# Designing a minibinder against an Aha1-like protein from Reichenbachiella

The target is the Activator of Hsp90 ATPase homolog 1-like protein from Reichenbachiella, possibly a single domain of it: MNTRPFAAEKISQTASFIIDENITLVFPLFDAFEERKWEPSWNPKLIYPETEVIEVGTTFSIDGDNKEPSCLWRVIQFDPASYFIQYFVSTRHRDWTISVKCESEAENTQTKVSVTYTFIGLTPEGNELNRTHINQMYQQDLQDWKQAIDNYLFAS

The starting design is an 86-residue helical minibinder: MSEYEEFLEELEELERRLEEFKKNPTSLEEGKELFEIVRELVRELDRLKREGEVDEEEQEEAMDRLIKAHREILDLIHEIRKRAAQ

This is the structural model for those sequences.
Amino acid sequence: MNTRPFAAEKISQTASFIIDENITLVFPLFDAFEERKWEPSWNPKLIYPETEVIEVGTTFSIDGDNKEPSCLWRVIQFDPASYFIQYFVSTRHRDWTISVKCESEAENTQTKVSVTYTFIGLTPEGNELNRTHINQMYQQDLQDWKQAIDNYLFAS
Amino acid sequence: MSEYEEFLEELEELERRLEEFKKNPTSLEEGKELFEIVRELVRELDRLKREGEVDEEEQEEAMDRLIKAHREILDLIHEIRKRAAQ
């Protein structure tokens, strides 16, 4: 029998991968509306502003699954000069941030992409959902993201 | 002719070829060739900036044109693949 008060758990993980392309051509791929081009299941539904523009405050929804049927997404940091974007995501049971940082390597011929998810559970169910999500997502250190982006940029 | 002027001629030729390609976008090989030209020009622009042959404003303007071309070419390549898969 669980009689303890709810304790929100914070968990975080980062993975990095290399894309063989100039950072100025890679970083725009992490714009949520550009993500549709390399992730076909991704279907953001714009709420604000009136057009598909990334700025701090840009807000959209993503259809979820039977456990979490809808997710609200908001851009909370956007610094294209330093190749950084951060999203905040909220559901009933949990929230998280996604941070994408790009760094130029190999004399501007490669881009190191670092992606950090930081989760906070808002309910006991949210804590469990976060643990499952982060473990599944980072099992291959986001090589699935790298493969999808490589397919978009380089596939014959 | 300066190296930057040579670069601009190549960029203008890329943009001309892309406009022709957009009129009848059927060749994957043309799309892939244009894609590689964008990559070459991005590397060239970076080199010109490092060597002081272009200033920041010139580099930003040219890069914006290259980013636009890059996105248009990739969109066309993927539309061609989609049609071929039907």
């Amino acid at each position: 029998m669980n009689t303890r008060p709810f304790a929100a758990e914070k968990i975080s993980q980062t993975a990095s991968f290399i894309i063989d392309e100039n950072i100025t051509l890679v970083f725009p791929l992490f714009d949520a509306f550009e993500e549709r081009k390399w992730e076909p299941s991704w279907n953001p539904k714009l709420i604000y502003p009136e057009t598909e523009v990334i700025e701090v405050g840009t807000t959209f929804s993503i259809d979820g699954d039977n456990k979490e049927p809808s997710c609200l997404w908001r851009v909370i940091q956007f610094d294209p000069a330093s190749y950084f974007i951060q999203y905040f995501v909220s559901t009933r049971h949990r929230d998280w941030t996604i941070s994408v940082k790009c760094e130029s390597e190999a004399e501007n011929t490669q881009t190191k992409v670092s992606v950090t998810y930081t989760f906070i559970g808002l309910t006991p169910e949210g804590n469990e959902l976060n643990r499952t999500h982060i473990n599944q997502m980072y099992q291959q250190d986001l090589q699935d993201w790298k493969q999808a982006i490589d397919n978009y940029l380089f596939a014959s | 002719m300066s190296e930057y002027e040579e670069f601009l001629e190549e960029l203008e030729e890329l943009e001309r070829r892309l406009e022709e390609f957009k009129k009848n976008p059927t060749s994957l090989e043309e799309g892939k060739e244009l894609f590689e030209i964008v990559r070459e020009l991005v590397r060239e622009l970076d080199r010109l900036k490092r060597e002081g042959e272009v200033d920041e404003e010139e580099q930003e303007e040219a890069m914006d044109r290259l980013i636009k071309a890059h996105r248009e070419i990739l969109d066309l390549i993927h539309e061609i693949r989609k049609r071929a898969a039907q």

The site on the target includes a loop carrying E21 and N22, helical residues from T24 to K37, the loop residue N108, and the C-terminal stretch from N151 to S156. The binder meets it with helices 2 and 3. All structures and effects on binding described here come from computer prediction, with nothing measured at the bench.

Each step mutates the baseline, meaning the best design so far, and is judged against it. Mutated positions always belong to the binder.

## The polar contacts of helices 2 and 3

Step 1 is R39→Y, in helix 2, and predicted affinity decreases sharply. In the baseline, R39 lies against the target's E21, forms a salt bridge with it, and hydrogen bonds to the backbone of the target's D20. The tyrosine variant has no reliable docked position, so its contacts can't be read. A rigid, neutral ring is probably a poor substitute for a flexible cation beside this acidic loop.

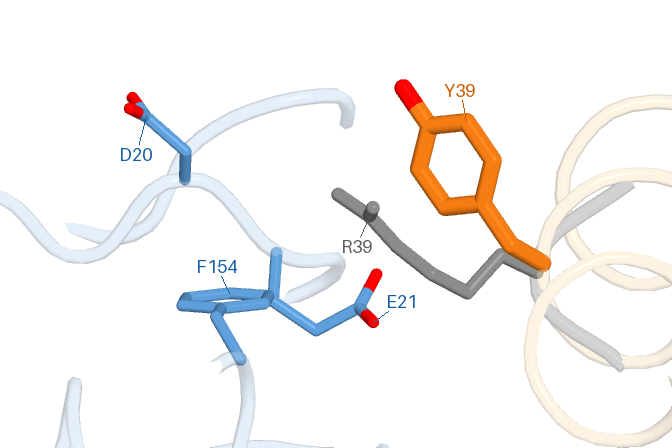
R39→Y laid onto the earlier design's pose near target D20, E21 and F154, with the old side chain gray, the new one orange and the target's residues blue. Each close-up shows one of several predicted models, with close polar atoms joined by dashes; the text goes by what most predictions agree on, which may be fewer bonds.

Step 2 tries H78→N in helix 3, and the variant is predicted to bind much worse. H78 rests on the target's Y152 and hydrogen bonds to its backbone, whereas with asparagine the placement of the binder becomes uncertain. Asparagine can also donate a hydrogen bond, but it is shorter and has no ring, so it may be unable to reach the backbone while covering the tyrosine.

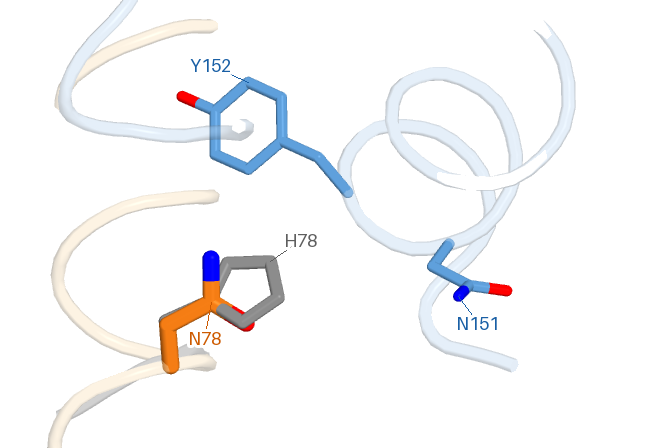
H78→N, shown with target N151 and Y152.

With K32→Q in step 3, predicted binding is far weaker. K32, in helix 2, only leans on the target's last residue, S156, yet the glutamine variant fails to settle into a convincing complex. That modest contact doesn't explain so large an effect. One possibility is that a positive charge helps near the end of the target chain.

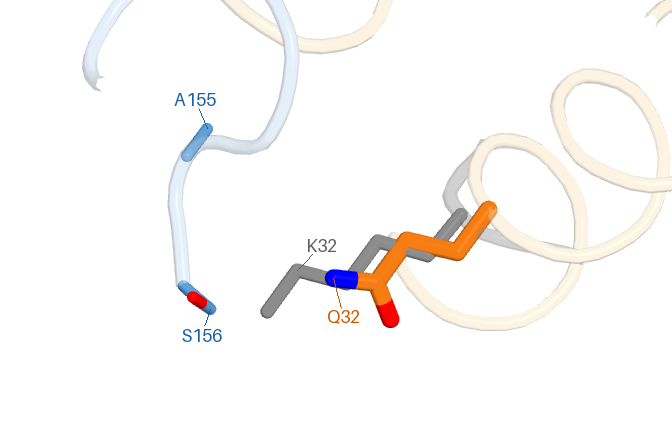
K32→Q beside target A155 and S156.

Step 4, D46→N in helix 2, is predicted to destabilize the complex severely. D46 hydrogen bonds to the target's N22 and sits against its N108, and no dependable pose emerges for the variant. The mutation keeps nearly the same shape while replacing an acceptor oxygen with a donor NH2. At this side-chain length, that may spoil the hydrogen-bond geometry, though the cause is uncertain.

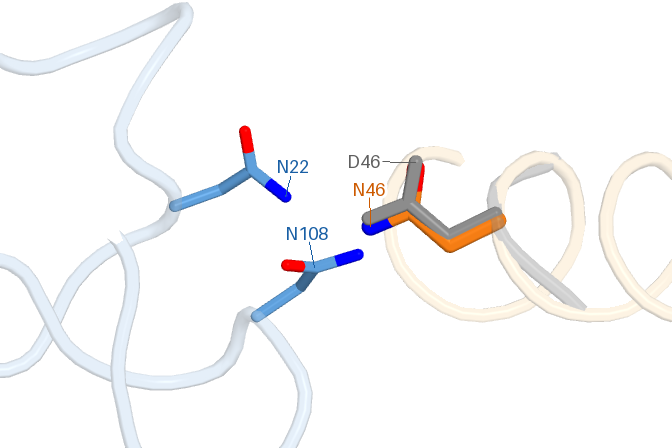
D46→N overlaid on the earlier design's pose, with target N22 and N108.

In step 5, K49→F brings a large decrease in predicted affinity. K49 lies further along helix 2 and has no consistent contact with the target, but the phenylalanine variant can't be placed with confidence. The contacts offer no explanation. The effect could be indirect, since the mutation removes a charge and adds a bulky hydrophobic group.

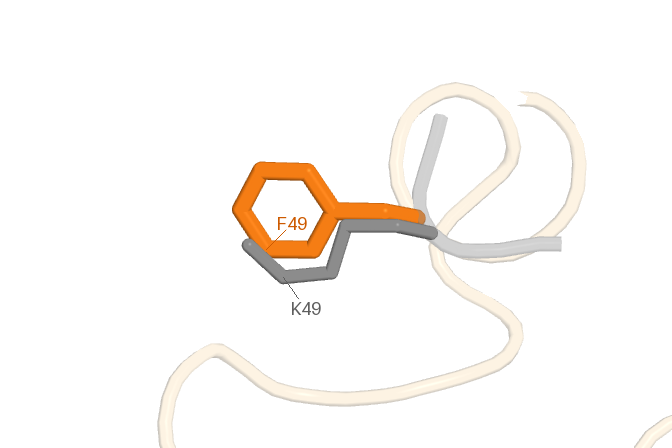
K49→F, with no target residue near enough to draw.

Step 6 combines R71→S and L74→R in helix 3, and the pair is predicted to bind worse. In the baseline, R71 forms a salt bridge with the target's E34, while L74 nestles against the target's Y152 and L153. The double mutant's binding mode is unresolved. Serine can't make that salt bridge, and arginine brings a charge to a hydrophobic contact, so either or both could be responsible. The starting design remains the baseline.

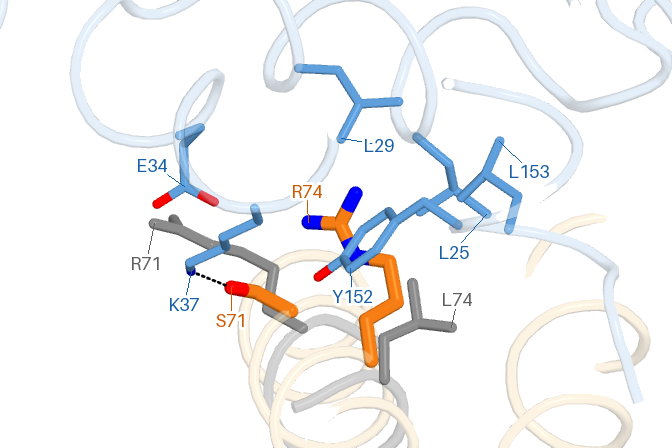
R71→S and L74→R among target L25, L29, E34, K37, Y152 and L153.

## The target's C-terminal tail

Step 7 is F35→R in helix 2, and predicted affinity increases greatly. F35 makes nonpolar contact with the target's L153 and F154. R35 still lies against F154, and it adds hydrogen bonds to the backbone of the target's L153 and A155. Meanwhile, the binder's R81 gives up its hydrogen bond to A155 and its packing against S156.

Where a helix ends, backbone carbonyls are often left without partners. Arginine suits such a spot, because its aliphatic stem can cover a hydrophobic residue while its tip donates hydrogen bonds. That likely accounts for the gain, and F35→R is carried into the new baseline.

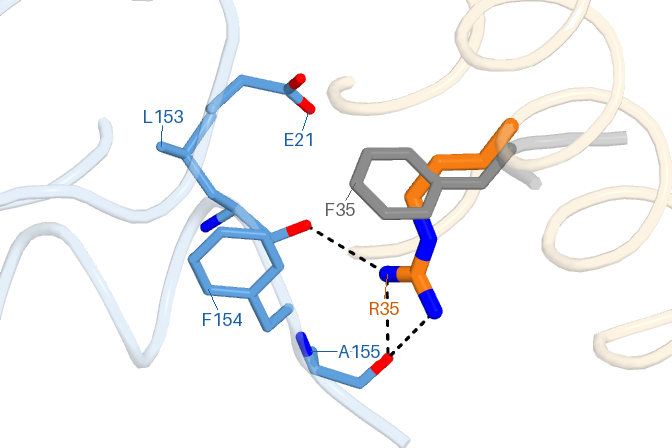
F35→R with target E21, L153, F154 and A155.

Step 8 makes R81→M in helix 3, leaving predicted binding about the same. R81 touches the target's A155 and hydrogen bonds to the backbone of S156, and methionine keeps only the A155 contact. The hydrogen bond thus seems dispensable, perhaps because R35 already holds the tail. The baseline keeps R81.

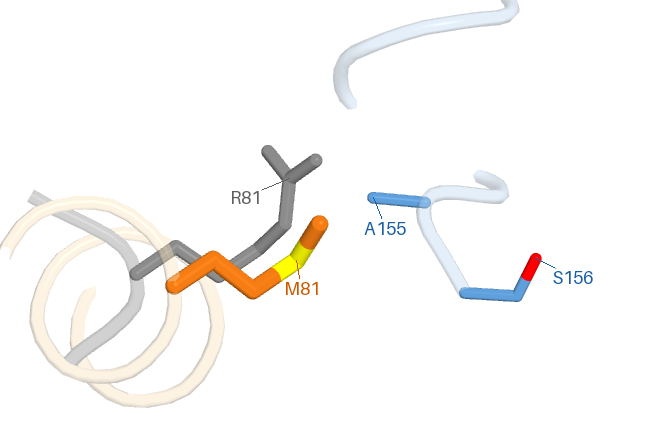
R81→M next to target A155 and S156.

## The L25 patch and the length of helix 3

V42→L, in step 9, has no appreciable effect on predicted affinity. V42 sits in helix 2 against the target's N22 and L25, and leucine reaches T24 as well. There is evidently room for a slightly larger aliphatic group, but filling it earns nothing, so valine stays.

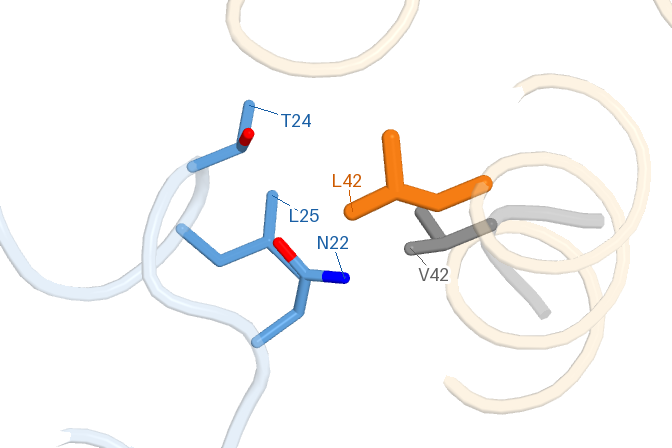
V42→L facing target N22, T24 and L25.

Step 10 introduces L66→M in helix 3, and the variant is predicted to bind about as well as the baseline. L66 has no lasting contact with the target, and methionine only grazes the target's L25. Such a marginal contact probably buries too little surface to matter. The mutation is not kept.

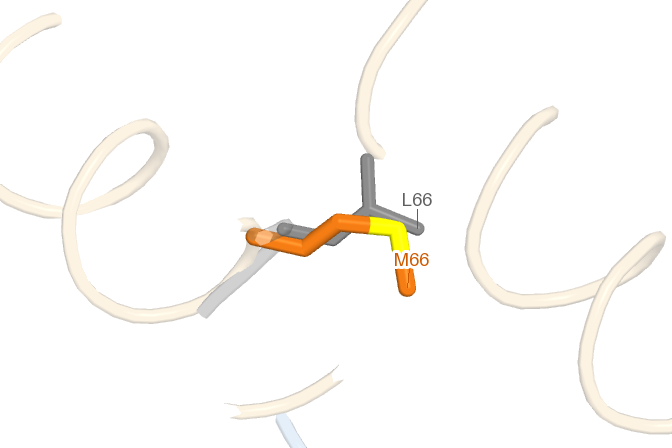
L66→M, without any target residue close enough to show.

After D75→L in step 11, the predicted stability of the complex is essentially unchanged. In this baseline D75, in helix 3, lies against the target's K37, forms a salt bridge with it, and hydrogen bonds to the target's Y152. Leucine loses all of this and merely brushes Y152. Exposed polar pairs often gain little over their interactions with water, which may be the case here. D75 is retained.

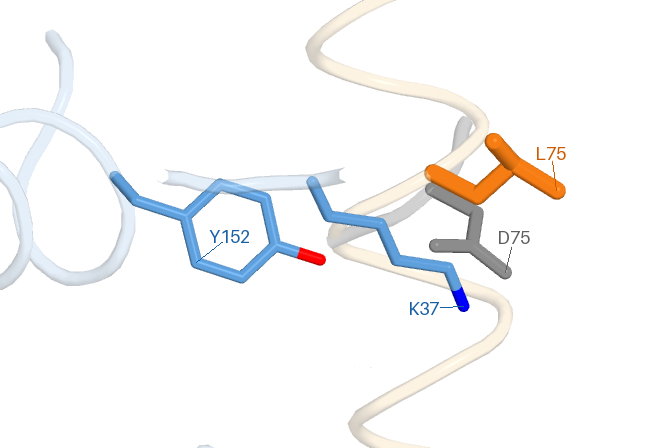
D75→L near target K37 and Y152.

Step 12 is R81→K, and predicted affinity holds level. Like arginine, lysine touches the target's A155 and hydrogen bonds to the backbone of S156. Taken with the methionine result, this suggests that position 81 accepts long side chains with or without a charge. The baseline is still the design with F35→R alone.

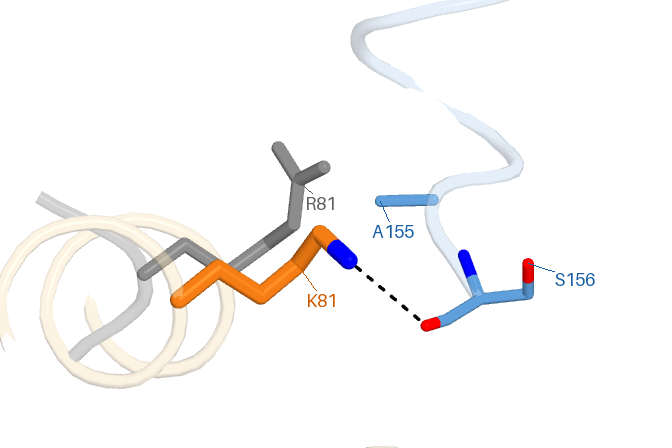
R81→K alongside target A155 and S156.

## The E21–N22 loop and the helices beyond it

In step 13, D46→Q makes predicted binding stronger. D46 in the baseline hydrogen bonds to the target's N22 and N108, while Q46 bonds only to N22, so the contacts alone don't explain the gain. Glutamine's extra methylene may let the amide meet N22 at a better angle, and glutamine is also more comfortable in a helix than aspartate.

Asparagine is neutral too and fares badly in step 4, so removing the charge is unlikely to be the whole story. That test predates F35→R, however, which limits the comparison. D46→Q joins the baseline.

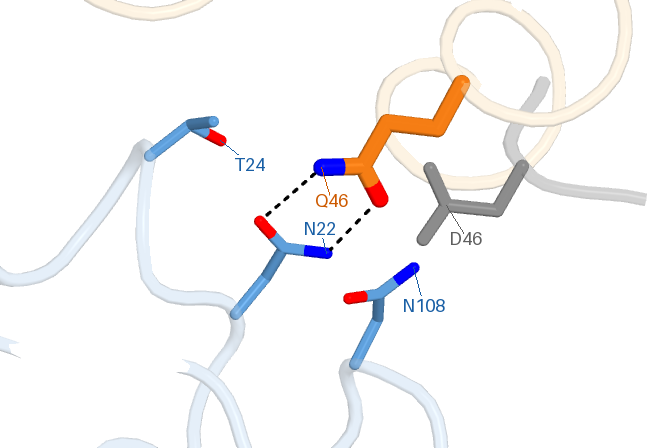
D46→Q with target N22, T24 and N108.

Step 14, R39→I, is predicted to weaken binding greatly. In the current baseline, R39 lies against the target's E21 and F154, forms a salt bridge with E21, and hydrogen bonds to the backbone of the target's L153. Isoleucine retains only the packing against E21.

The changes also spread. The binder's R35 picks up a salt bridge with E21 but lets go of the A155 backbone, while R81 regains its packing against S156. The binder's L74 loses touch with L153, and its D75 no longer bonds to Y152. Both tyrosine and isoleucine do poorly at 39, which suggests that a long cationic donor is needed and that R35 can't cover for it. R39 stays.

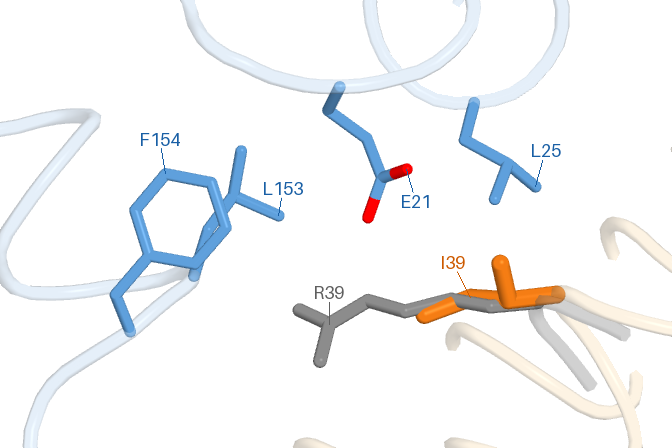
R39→I amid target E21, L25, L153 and F154.

Step 15 pairs M63→N with R71→K in helix 3, and together they are predicted to stabilize the complex. N63 touches the target's T24 as methionine does, and K71 preserves both the packing and the salt bridge with the target's E34. Elsewhere, the binder's V42 gains contact with T24 and its Q46 with N108. D75 loses its packing against K37 and its hydrogen bond to Y152.

A smaller residue at 63 might let helix 2 settle closer, or lysine might fit better beside E34. Neither mutation is tested alone, so the credit can't be divided. Both are carried forward.

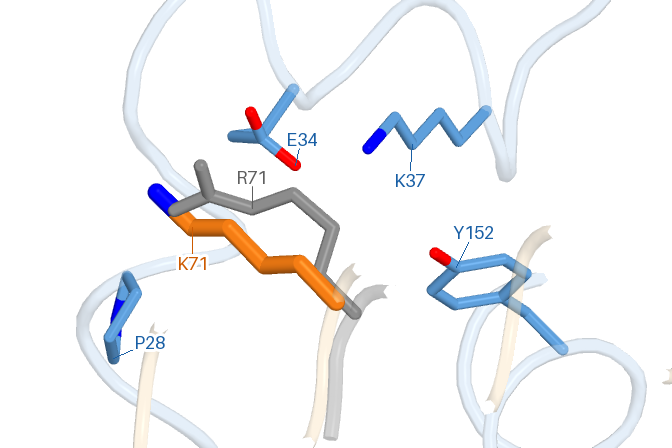
R71→K with target P28, E34, K37 and Y152.

## What this target wants from a binder

The best design overall carries F35→R, D46→Q, M63→N and R71→K. It has a confidently modelled interface and is predicted to bind far better than the starting design.

Its sequence is: MSEYEEFLEELEELERRLEEFKKNPTSLEEGKELREIVRELVRELQRLKREGEVDEEEQEEANDRLIKAHKEILDLIHEIRKRAAQ

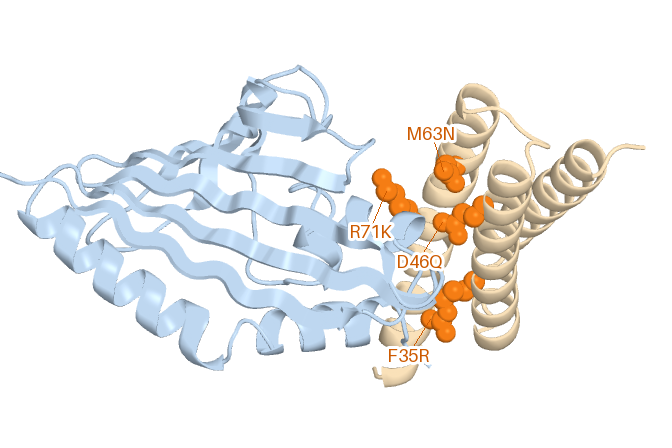
The whole final complex, with the target pale blue, the binder pale orange and the side chains that differ from the start as orange spheres.

Above all, the predictions favor arginines at binder positions 35 and 39. Both lie against the target's F154 and hydrogen bond to the backbone of its C-terminal stretch, and R39 also pairs with the target's E21. They also favor histidine at 78 against the target's Y152, glutamine at 46 facing its N22, and lysine at 32 near its S156.

In the middle of the modelled interface, the binder's V38, V42, I67 and H70 cover the patch formed by the target's T24, L25 and P28, while L74 meets Y152 and L153. Of these, only position 42 is varied alone, and it takes valine or leucine. A positive residue at 71 pairs with the target's E34, and the best design combines lysine there with asparagine at 63. Positions 66, 75 and 81 tolerate the mutations tried but gain nothing from them.

The predictions argue against tyrosine or isoleucine at 39 and against combining serine at 71 with arginine at 74. On the starting design, they also disfavor asparagine at 46 or 78, glutamine at 32 and phenylalanine at 49. None of the mutations toward a more hydrophobic side chain improves predicted binding, and the largest gain comes from giving the target's C-terminal backbone a hydrogen-bond donor.